User: A lone tryptophan sits on a strand of this DUF2694 family protein from Mycobacteriaceae, within the site facing an antibody Fv.

Target: MTEAHRAVHPSGTILWQSGRGGLMEAMQVTEGAFTQFADAEELAEAIQLTADVSFLKAAMQVRAELLSGHTPPSSKMATRDDLAEAERKLRNHGRSN

Starting Fv: VH: QVQLVQSGAEVKKPGSSVKVSCKASGGSLSILGASWVRQAPGQGLEWMGWILPILGTTNYAQKFQGRVIITADESSNTAYMELNSLKSEDTAVYYCAKRSRYYDSGGYLSSSLGFDIWGQGTMVTVSS VL: DIVLTQTPLSLPVSLGDQASISCRSSQSVDDNDFISGLHWYLQKPGQSPKLLIYKISNRASGVPDRFSGSGSGTDFTLKISRVEAEDLGVYFCSQSGGGFRQTFGAGTKLELK

Predicted structure:
């Protein structure tokens, strides 16, 4: 059973869901997003940061599968530190001003 | 209310390309996204792909991967669909469409929704 | 890929009849998630498709209440309680999938006997 790799912007107005391998599955943007952010650039950044966290969660699933199958992950593959940094950026985006 | 107006009919030779435009009014395509669906004469509907213009993110149906390019110009609120290496089987009406947005209890955009607004369609005829 | 099978492909009716159109999916619909959704469209001759029903049973704005959608899992039905002349045309079911993908059924032509 494939787990959903979901991220939500701190404002609650943006959701991104990725499937296995980071393929985009779903996005939802509530009407509040159109007034939450000062301009299109800020909204685009909010969407991108939310997507990044979702993608990295999906990447961590693949990483774990490689390790359990005794195949070492490539040195280019994202790590849990990359996910933690993306999560920090997303969290702080809801607090920027 | 959002309206989608498409460019006019085209006649093309096999091997050439076509680029169809879809201009939105009454709402921004940048956040709403734009999808392209085609219909061959007497046939059903076929999803081709989608763009989210604010990010430039696209997703294409596997059948069209490598032949279709979907783009947008945010300043003109216009999406474009380019189909390359045309064949007679590409003769169809090409529609742009957008997903539903609801206002009764708060509006939203969701990938799980259907297409509530469609362009008028653009007939593309590919003949030798 | 999701495959939608509509039955019948042609449905001859008299005005005032009840009509029922079936759509079967190769992939289950979960109405409570953000990925899947099953929708119905009407396309009249020479026109763009028009959304009738979204997410199984919700009527789109301006759609008369003689149209109803139902179903769960993989089996879905569109019903018209009393067919009027303006209802004639081709009905398509459609299913949302991952990545903003949409799949369409082959269509059901509702036509006069």
């Amino acid at each position: 059973m494939t787990e959903a790799h979901r991220a939500v912007h701190p404002s609650g107005t943006i959701l991104w869901q990725s499937g296995r391998g980071g393929l985009m599955e779903a996005m939802q943007v509530t009407e509040g997003a159109f007034t939450q952010f000062a301009d299109a650039e800020e909204l685009a950044e909010a969407i991108q940061l939310t997507a990044d966290v979702s993608f990295l969660k999906a990447a961590m699933q693949v990483r774990a599968e490689l390790l359990s199958g005794h195949t070492p992950p490539s040195s280019k593959m994202a790590t849990r530190d990359d996910l933690a940094e993306a999560e920090r950026k997303l969290r702080n985006h809801g607090r920027s001003n | 209310q959002v309206q989608l107006v498409q460019s006019g009919a085209e006649v093309k030779k096999p091997g050439s390309s076509v680029k169809v435009s879809c201009k939105a009014s009454g709402g921004s395509l940048s956040i709403l996204g734009a999808s392209w669906v085609r219909q061959a004469p007497g046939q059903g509907l076929e999803w081709m792909g989608w763009i989210l213009p604010i990010l430039g993110t696209t997703n294409y149906a596997q059948k069209f991967q490598g032949r279709v390019i979907i783009t947008a110009d945010e300043s003109s609120n216009t999406a474009y669909m380019e189909l390359n290496s045309l064949k007679s089987e590409d003769t169809a009406v090409y529609y742009c469409a957008k997903r539903s947005r609801y206002y009764d209890s708060g509006g939203y955009l969701s990938s799980s929704l259907g297409f509530d607004i469609w362009g008028q369609g653009t007939m593309v005829t590919v003949s030798s | 890929d999701i495959v939608l099978t509509q039955t019948p492909l042609s449905l001859p009716v008299s005005l005032g009849d009840q009509a029922s159109i079936s759509c079967r999916s190769s992939q289950s619909v979960d109405d409570n998630d953000f990925i899947s959704g099953l929708h119905w469209y009407l396309q009249k001759p020479g026109q763009s498709p028009k959304l009738l029903i979204y997410k199984i049973s919700n009527r789109a704005s301006g759609v008369p209440d003689r149209f109803s959608g139902s179903g769960s899992g993989t089996d879905f039905t569109l019903k018209i309680s009393r067919v009027e002349a303006e209802d004639l045309g081709v009905y398509f079911c459609s299913q949302s999938g991952g990545g903003f993908r949409q799949t369409f059924g082959a269509g059901t032509k509702l036509e006069l006997k």

How do the two meet?

Reply: That tryptophan, W16, belongs to a site made of strands and neighbouring helices. Numbering each chain sequentially, VH L55 in CDR-H2 rests on target W16, A44 and I47. CDR-H3 pairs backbone to backbone with target M27, V29 and E31, while CDR-L3 does so with M24 and E25. All structures and binding outcomes here are computational estimates, and none has been measured.

User: What does VH I54R + VH G107L do?

Reply: It ranks better and becomes the current lead. In CDR-H2, I54 lay against target L43 and A44; arginine keeps A44 and forms a salt bridge with E41. In CDR-H3, position 107 trades a backbone hydrogen bond to target E31 for leucine packing on Q28 and T30. VH Y108 picks up target V29, and VH I31 loses target F34. Charge pairing and added packing could both contribute.

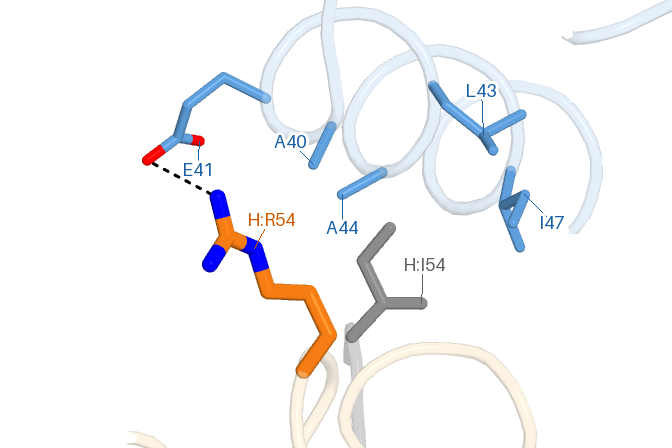
VH I54R near target E41, L43 and A44, with the old side chain gray, the new one orange and target residues blue. Dashes in these pictures mark polar contacts in a single prediction; the description keeps to bonds found in a majority of the models.

User: And VH L55I + VL G99D?

Reply: This variant ranks far worse, with no reliable binding arrangement. In the current lead, VH L55 touches target Q48, and VL G99 in CDR-L3 bonds to the backbone of target E25. A side chain might disturb that close backbone approach, though the isoleucine could also be responsible.

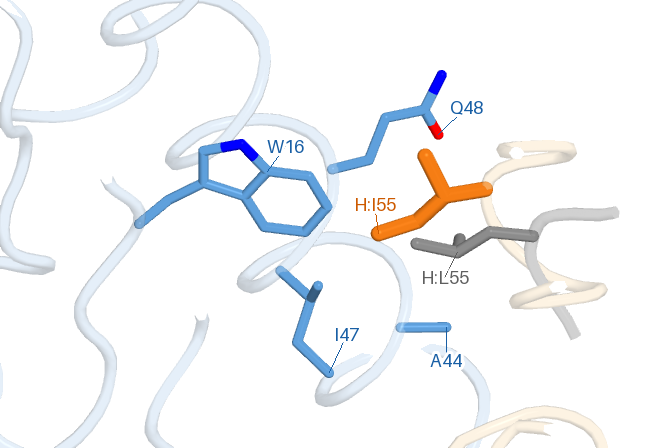
VH L55I beside target W16, A44, I47 and Q48.

User: How about VH L107D + VL F100P?

Reply: The pair is predicted to weaken binding greatly, and the Fv's placement becomes uncertain. VH L107 covered target Q28 and T30, and VL F100 covered M24 and M27. Both replacements remove greasy surface, and proline also constrains CDR-L3, so either could hurt.

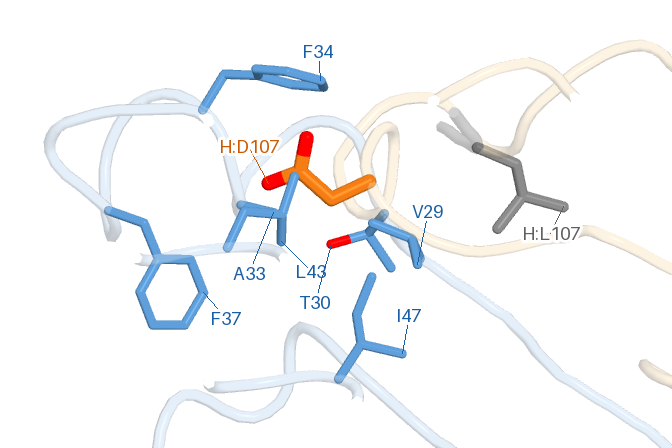
VH L107D near target V29, T30 and F34, overlaid on the current lead's pose.

User: What happens with VH R54G + VH G106E?

Reply: The ranking is far worse, and no trustworthy complex emerges. Glycine cannot supply R54's salt bridge to target E41 or its packing on A44. VH G106 bonded to the backbone of target E31, where a nearby glutamate might be repelled.

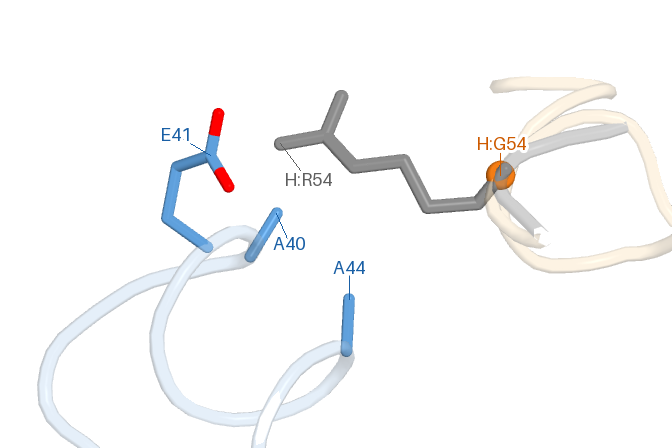
VH R54G with target A40, E41 and A44, overlaid on the current lead's pose.

User: What about VH G106I + VL G97H?

Reply: It ranks about the same, so the current lead stays. Isoleucine keeps the backbone bond to target E31, suggesting that VH 106 need not be glycine. VL G97 only grazed target E25, and histidine finds no lasting partner. VH L107 loses target T30.

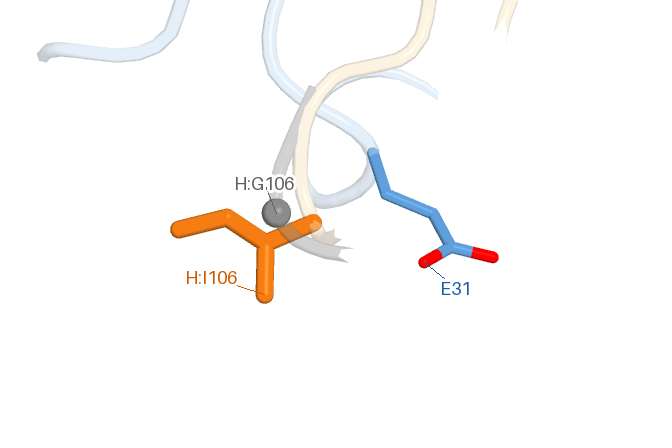
VH G106I next to target E31.

User: How does VH L109F + VL F34W fare?

Reply: This one is predicted to strengthen binding and becomes the current lead. VH F109 keeps the leucine's packing on target M27 and backbone bond to V29. In CDR-L1, the phenylalanine touched target R6, L15 and Q28; tryptophan extends that to W16, Q17, A26 and M27. VL F100 gains target A26, while VH L52 loses M27. Broader coverage of the strands may help, but neither replacement is tested alone.

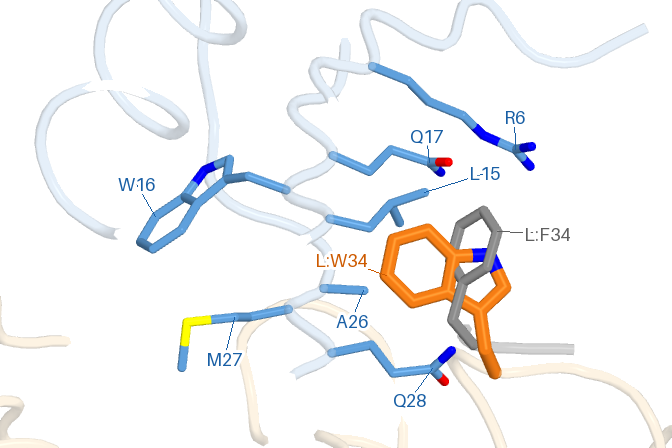
VL F34W among target R6, L15, W16, Q17, A26, M27 and Q28.

User: And VH F109N + VH S110Y?

Reply: A large weakening of binding is predicted. N109 hydrogen-bonds to target Q28 but gives up M27 packing and the V29 backbone bond. Y110 packs and backbone-bonds with target M27, which serine only brushed. VH Y108 trades its hold on target V29 for a bond to Q28, and VH G106 releases E31. The loop seems to slip out of its pairing with the strand.

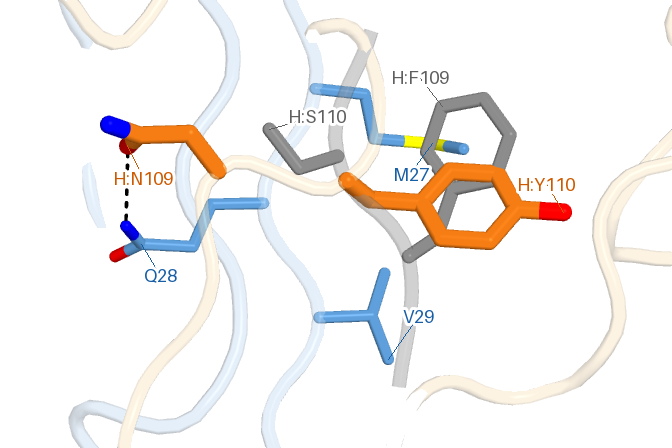
VH F109N + VH S110Y near target M27, Q28 and V29, with the old binder laid onto the new pose.

User: What comes of VH S111N + VL F100R?

Reply: It ranks far worse and has no dependable pose. VH S111 packed on target A26 and bonded to M27's backbone through both its own backbone and its hydroxyl, a fit asparagine may not reproduce. Arginine replaces a ring lying on target M24, A26 and M27, and charge probably suits that nonpolar patch poorly.

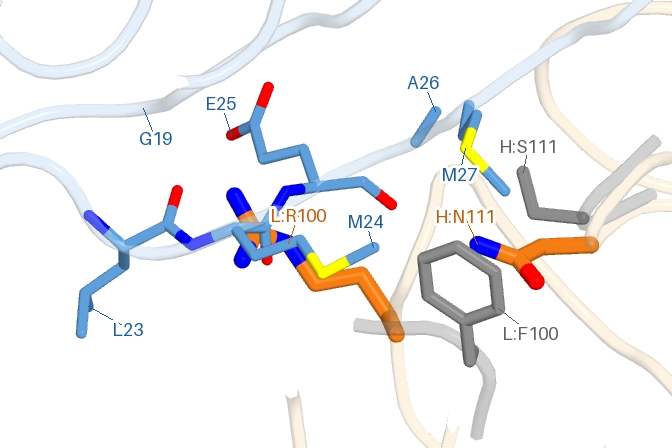
VH S111N + VL F100R near target M24, A26 and M27, overlaid on the current lead's pose.

User: How about VH Y108N + VL G99H?

Reply: Predicted binding weakens sharply, leaving the docking unresolved. VH Y108 bonded to the backbone of target V29 and packed on V29, E31 and F34, more surface than asparagine could likely cover. Histidine may also crowd the backbone contact between VL 99 and target E25.

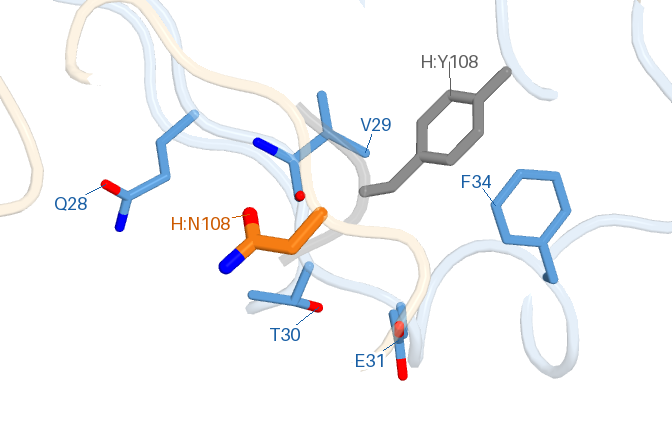
VH Y108N near target V29, E31 and F34, overlaid on the current lead's pose.

User: What does VH W50I + VH S110L give?

Reply: This variant ranks worse. VH W50 in CDR-H2 rested on target M24, and the smaller isoleucine has no steady contact. L110 packs on target Q28, which serine hardly reached, and VL I35 gains target E25. Those additions apparently fail to make up for the ring on methionine.

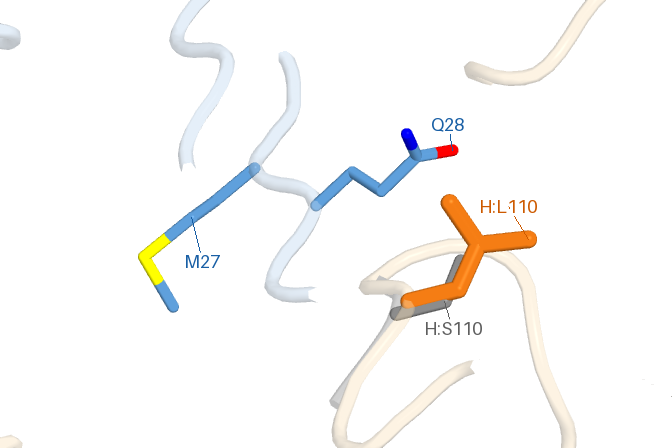
VH S110L beside target M27 and Q28.

User: And VH L107P + VH Y108D?

Reply: They rank far worse, with no convincing placement. The leucine on target Q28 and T30 goes, as does the tyrosine on V29, E31 and F34. Proline could distort the backbone pairing, while aspartate brings negative charge near target E31.

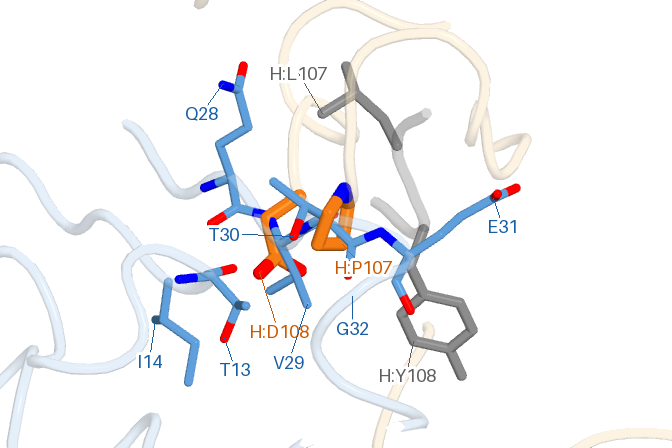
VH L107P + VH Y108D along target Q28 to E31, overlaid on the current lead's pose.

User: What about VH L55G + VH T57R?

Reply: Binding is predicted to strengthen, making this the current lead. Glycine gives up leucine's packing on target I47 and Q48, only skimming Q48. Where threonine touched target M24, R57 lies on W16, A51 and F55 and forms a salt bridge with D52. Arginine plausibly suits this spot because its long stem packs while its tip pairs with the acid.

Elsewhere, VH R54, Y103 and Y108 gain target Q48, E31 and T30, respectively. VH G106 loses target E31, VH L107 loses T30, and VL F100 loses A26.

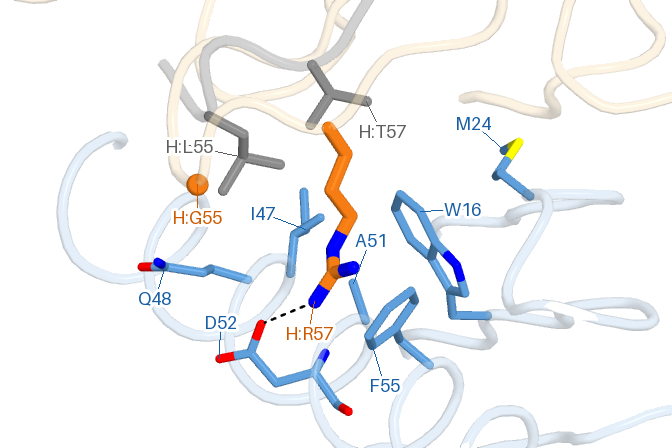
VH L55G + VH T57R among target W16, I47, Q48, A51, D52 and F55.

User: How does VH L107R + VL G99K do?

Reply: It ranks far worse, and no credible pose is found. VH L107 now only grazes target E31, and VL G99 still bonds to the backbone of E25. Positive charges beside these glutamates might look attractive, but the long side chains may not fit.

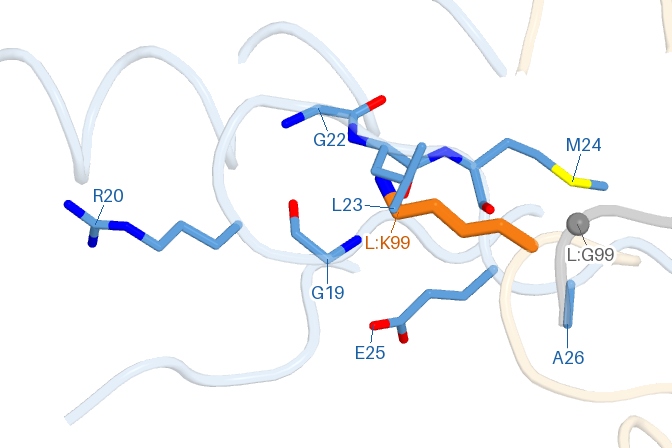
VL G99K near target M24, E25 and A26, overlaid on the current lead's pose.

User: And VH Y108H + VL G99N?

Reply: Again predicted binding is much weaker, without a reliable arrangement. VH Y108 was packing on target T30, and VL G99 was bonding to E25. Every variant replacing either residue has fared badly, suggesting that both are sensitive, although each carried another replacement too.

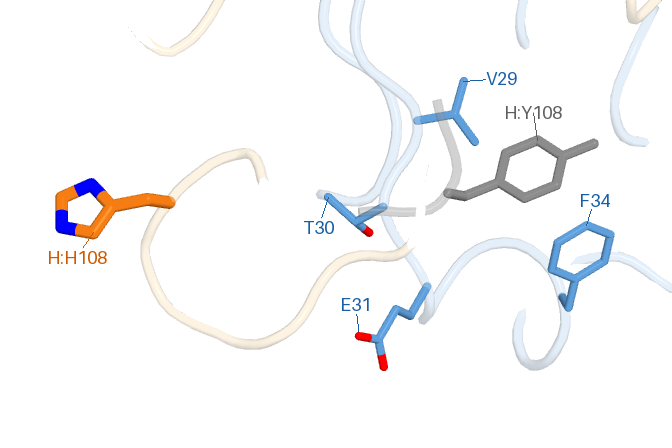
VH Y108H near target T30, E31 and F34, overlaid on the current lead's pose.

User: What happens with VH S30G + VH L52V?

Reply: The ranking is far worse. In CDR-H1, position 30 loses a faint touch on target A44, while V52 still packs on W16 as leucine did. VH Y103 and Y108 lose target E31 and T30, which VH G106 and L107 regain, and VL I35 packs on target A26. These modest shifts do not explain so large a drop.

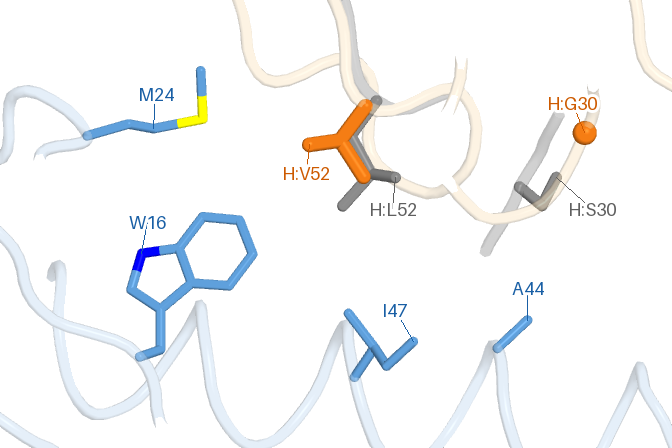
VH S30G + VH L52V near target W16, M24, A44 and I47.

User: How about VH G55L + VL W34F?

Reply: Predicted binding is essentially unchanged, and the current lead stays. Leucine recovers target I47 and Q48; phenylalanine keeps the tryptophan's L15, A26 and Q28 and adds R6. VH R54 trades packing on target Q48 for E41, VH R57 loses A51, and VH G106 and L107 regain E31 and T30. Unless the effects cancel, neither VH G55 nor VL W34 is essential, hinting that R57 and F109 mattered more in their respective pairs.

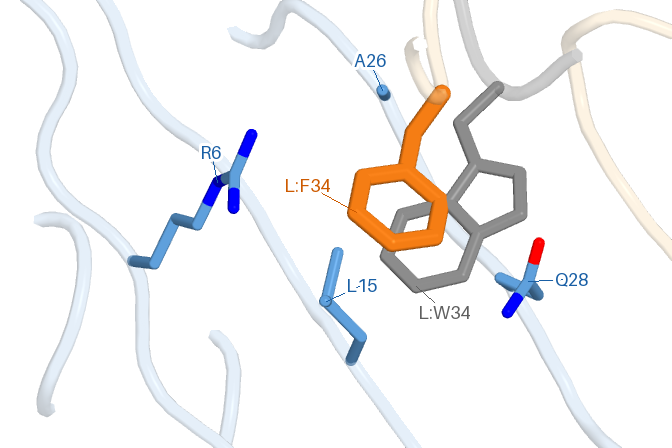
VL W34F beside target R6, L15, A26 and Q28.

User: What does VH R57H + VL I35L do?

Reply: It is predicted to weaken binding. Histidine keeps target W16 and A51 but loses F55 and the D52 salt bridge. Either residue at VL 35 scarcely touches target Q17 and A26. VH S111 gains target A26, and VH Y103 loses E31. Losing arginine's reach and charge is the likelier cause.

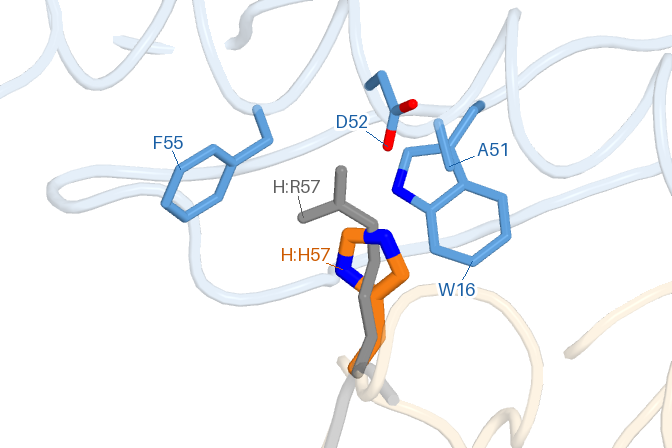
VH R57H near target W16, A51, D52 and F55.

User: And VH L32M + VH R99P?

Reply: This variant ranks better and becomes the current lead. Neither old residue had a steady target contact; M32 in CDR-H1 just brushes target M27, and P99 in CDR-H3 still has none. VH R54 gains target E45 and VH S111 gains A26, while VH I31 loses A40 and VH Y103 loses E31. The contacts offer no clear explanation, so an effect on loop shape is only a guess.

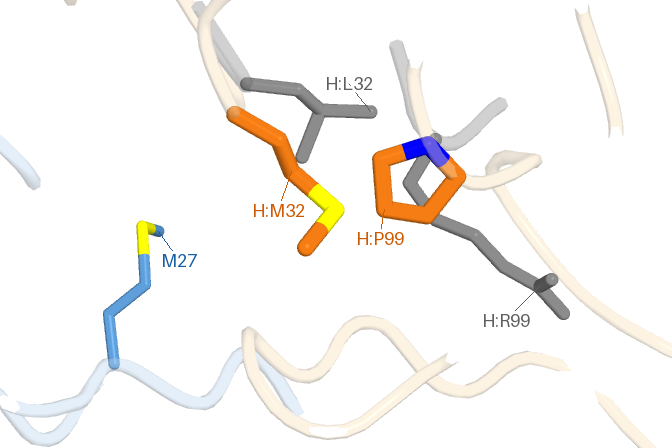
VH L32M + VH R99P with target M27.

User: Which design is best overall, and what does this target want?

Reply: That latest lead, which ranks far better than the start, with a moderately confident predicted interface. It carries VH L32M + I54R + L55G + T57R + R99P + G107L + L109F and VL F34W.

Final Fv: VH: QVQLVQSGAEVKKPGSSVKVSCKASGGSLSIMGASWVRQAPGQGLEWMGWILPRGGRTNYAQKFQGRVIITADESSNTAYMELNSLKSEDTAVYYCAKPSRYYDSGLYFSSSLGFDIWGQGTMVTVSS VL: DIVLTQTPLSLPVSLGDQASISCRSSQSVDDNDWISGLHWYLQKPGQSPKLLIYKISNRASGVPDRFSGSGSGTDFTLKISRVEAEDLGVYFCSQSGGGFRQTFGAGTKLELK

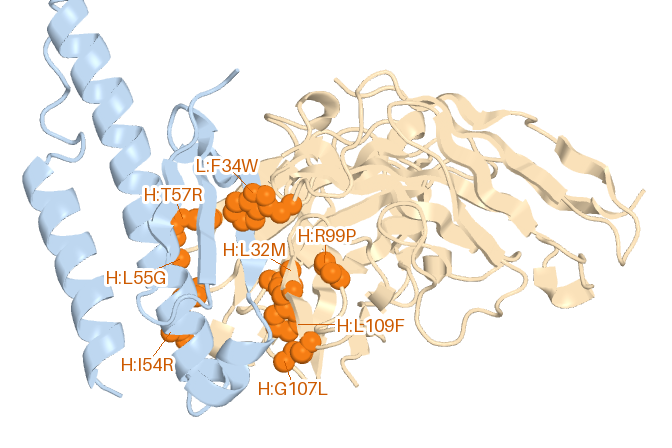
The whole final complex, with the target pale blue, the binder pale orange and side chains that differ from the start as orange spheres.

Because replacements come in pairs, individual preferences are inferences. On the helical side, the predictions favor arginines at VH 54 and 57, pairing with target E41 and D52, alongside nonpolar VH I31 on L43, A44 and I47 and VH L52 on W16.

Along the strands, they favor backbone pairing from hydrophobic VH F109 to target V29, small VH S111 to M27, and side-chain-free VL G99 to E25. Aromatic rings suit the adjoining surface: VH W50 and VL F100 on target M24, and tryptophan or phenylalanine at VL 34 over L15, A26 and Q28.

The predictions argue against adding a side chain at VL 99, putting charge or proline at VH 107 or VL 100, and placing smaller polar residues at VH 108 or 109. They also favor keeping the paired arginines at full length and charge.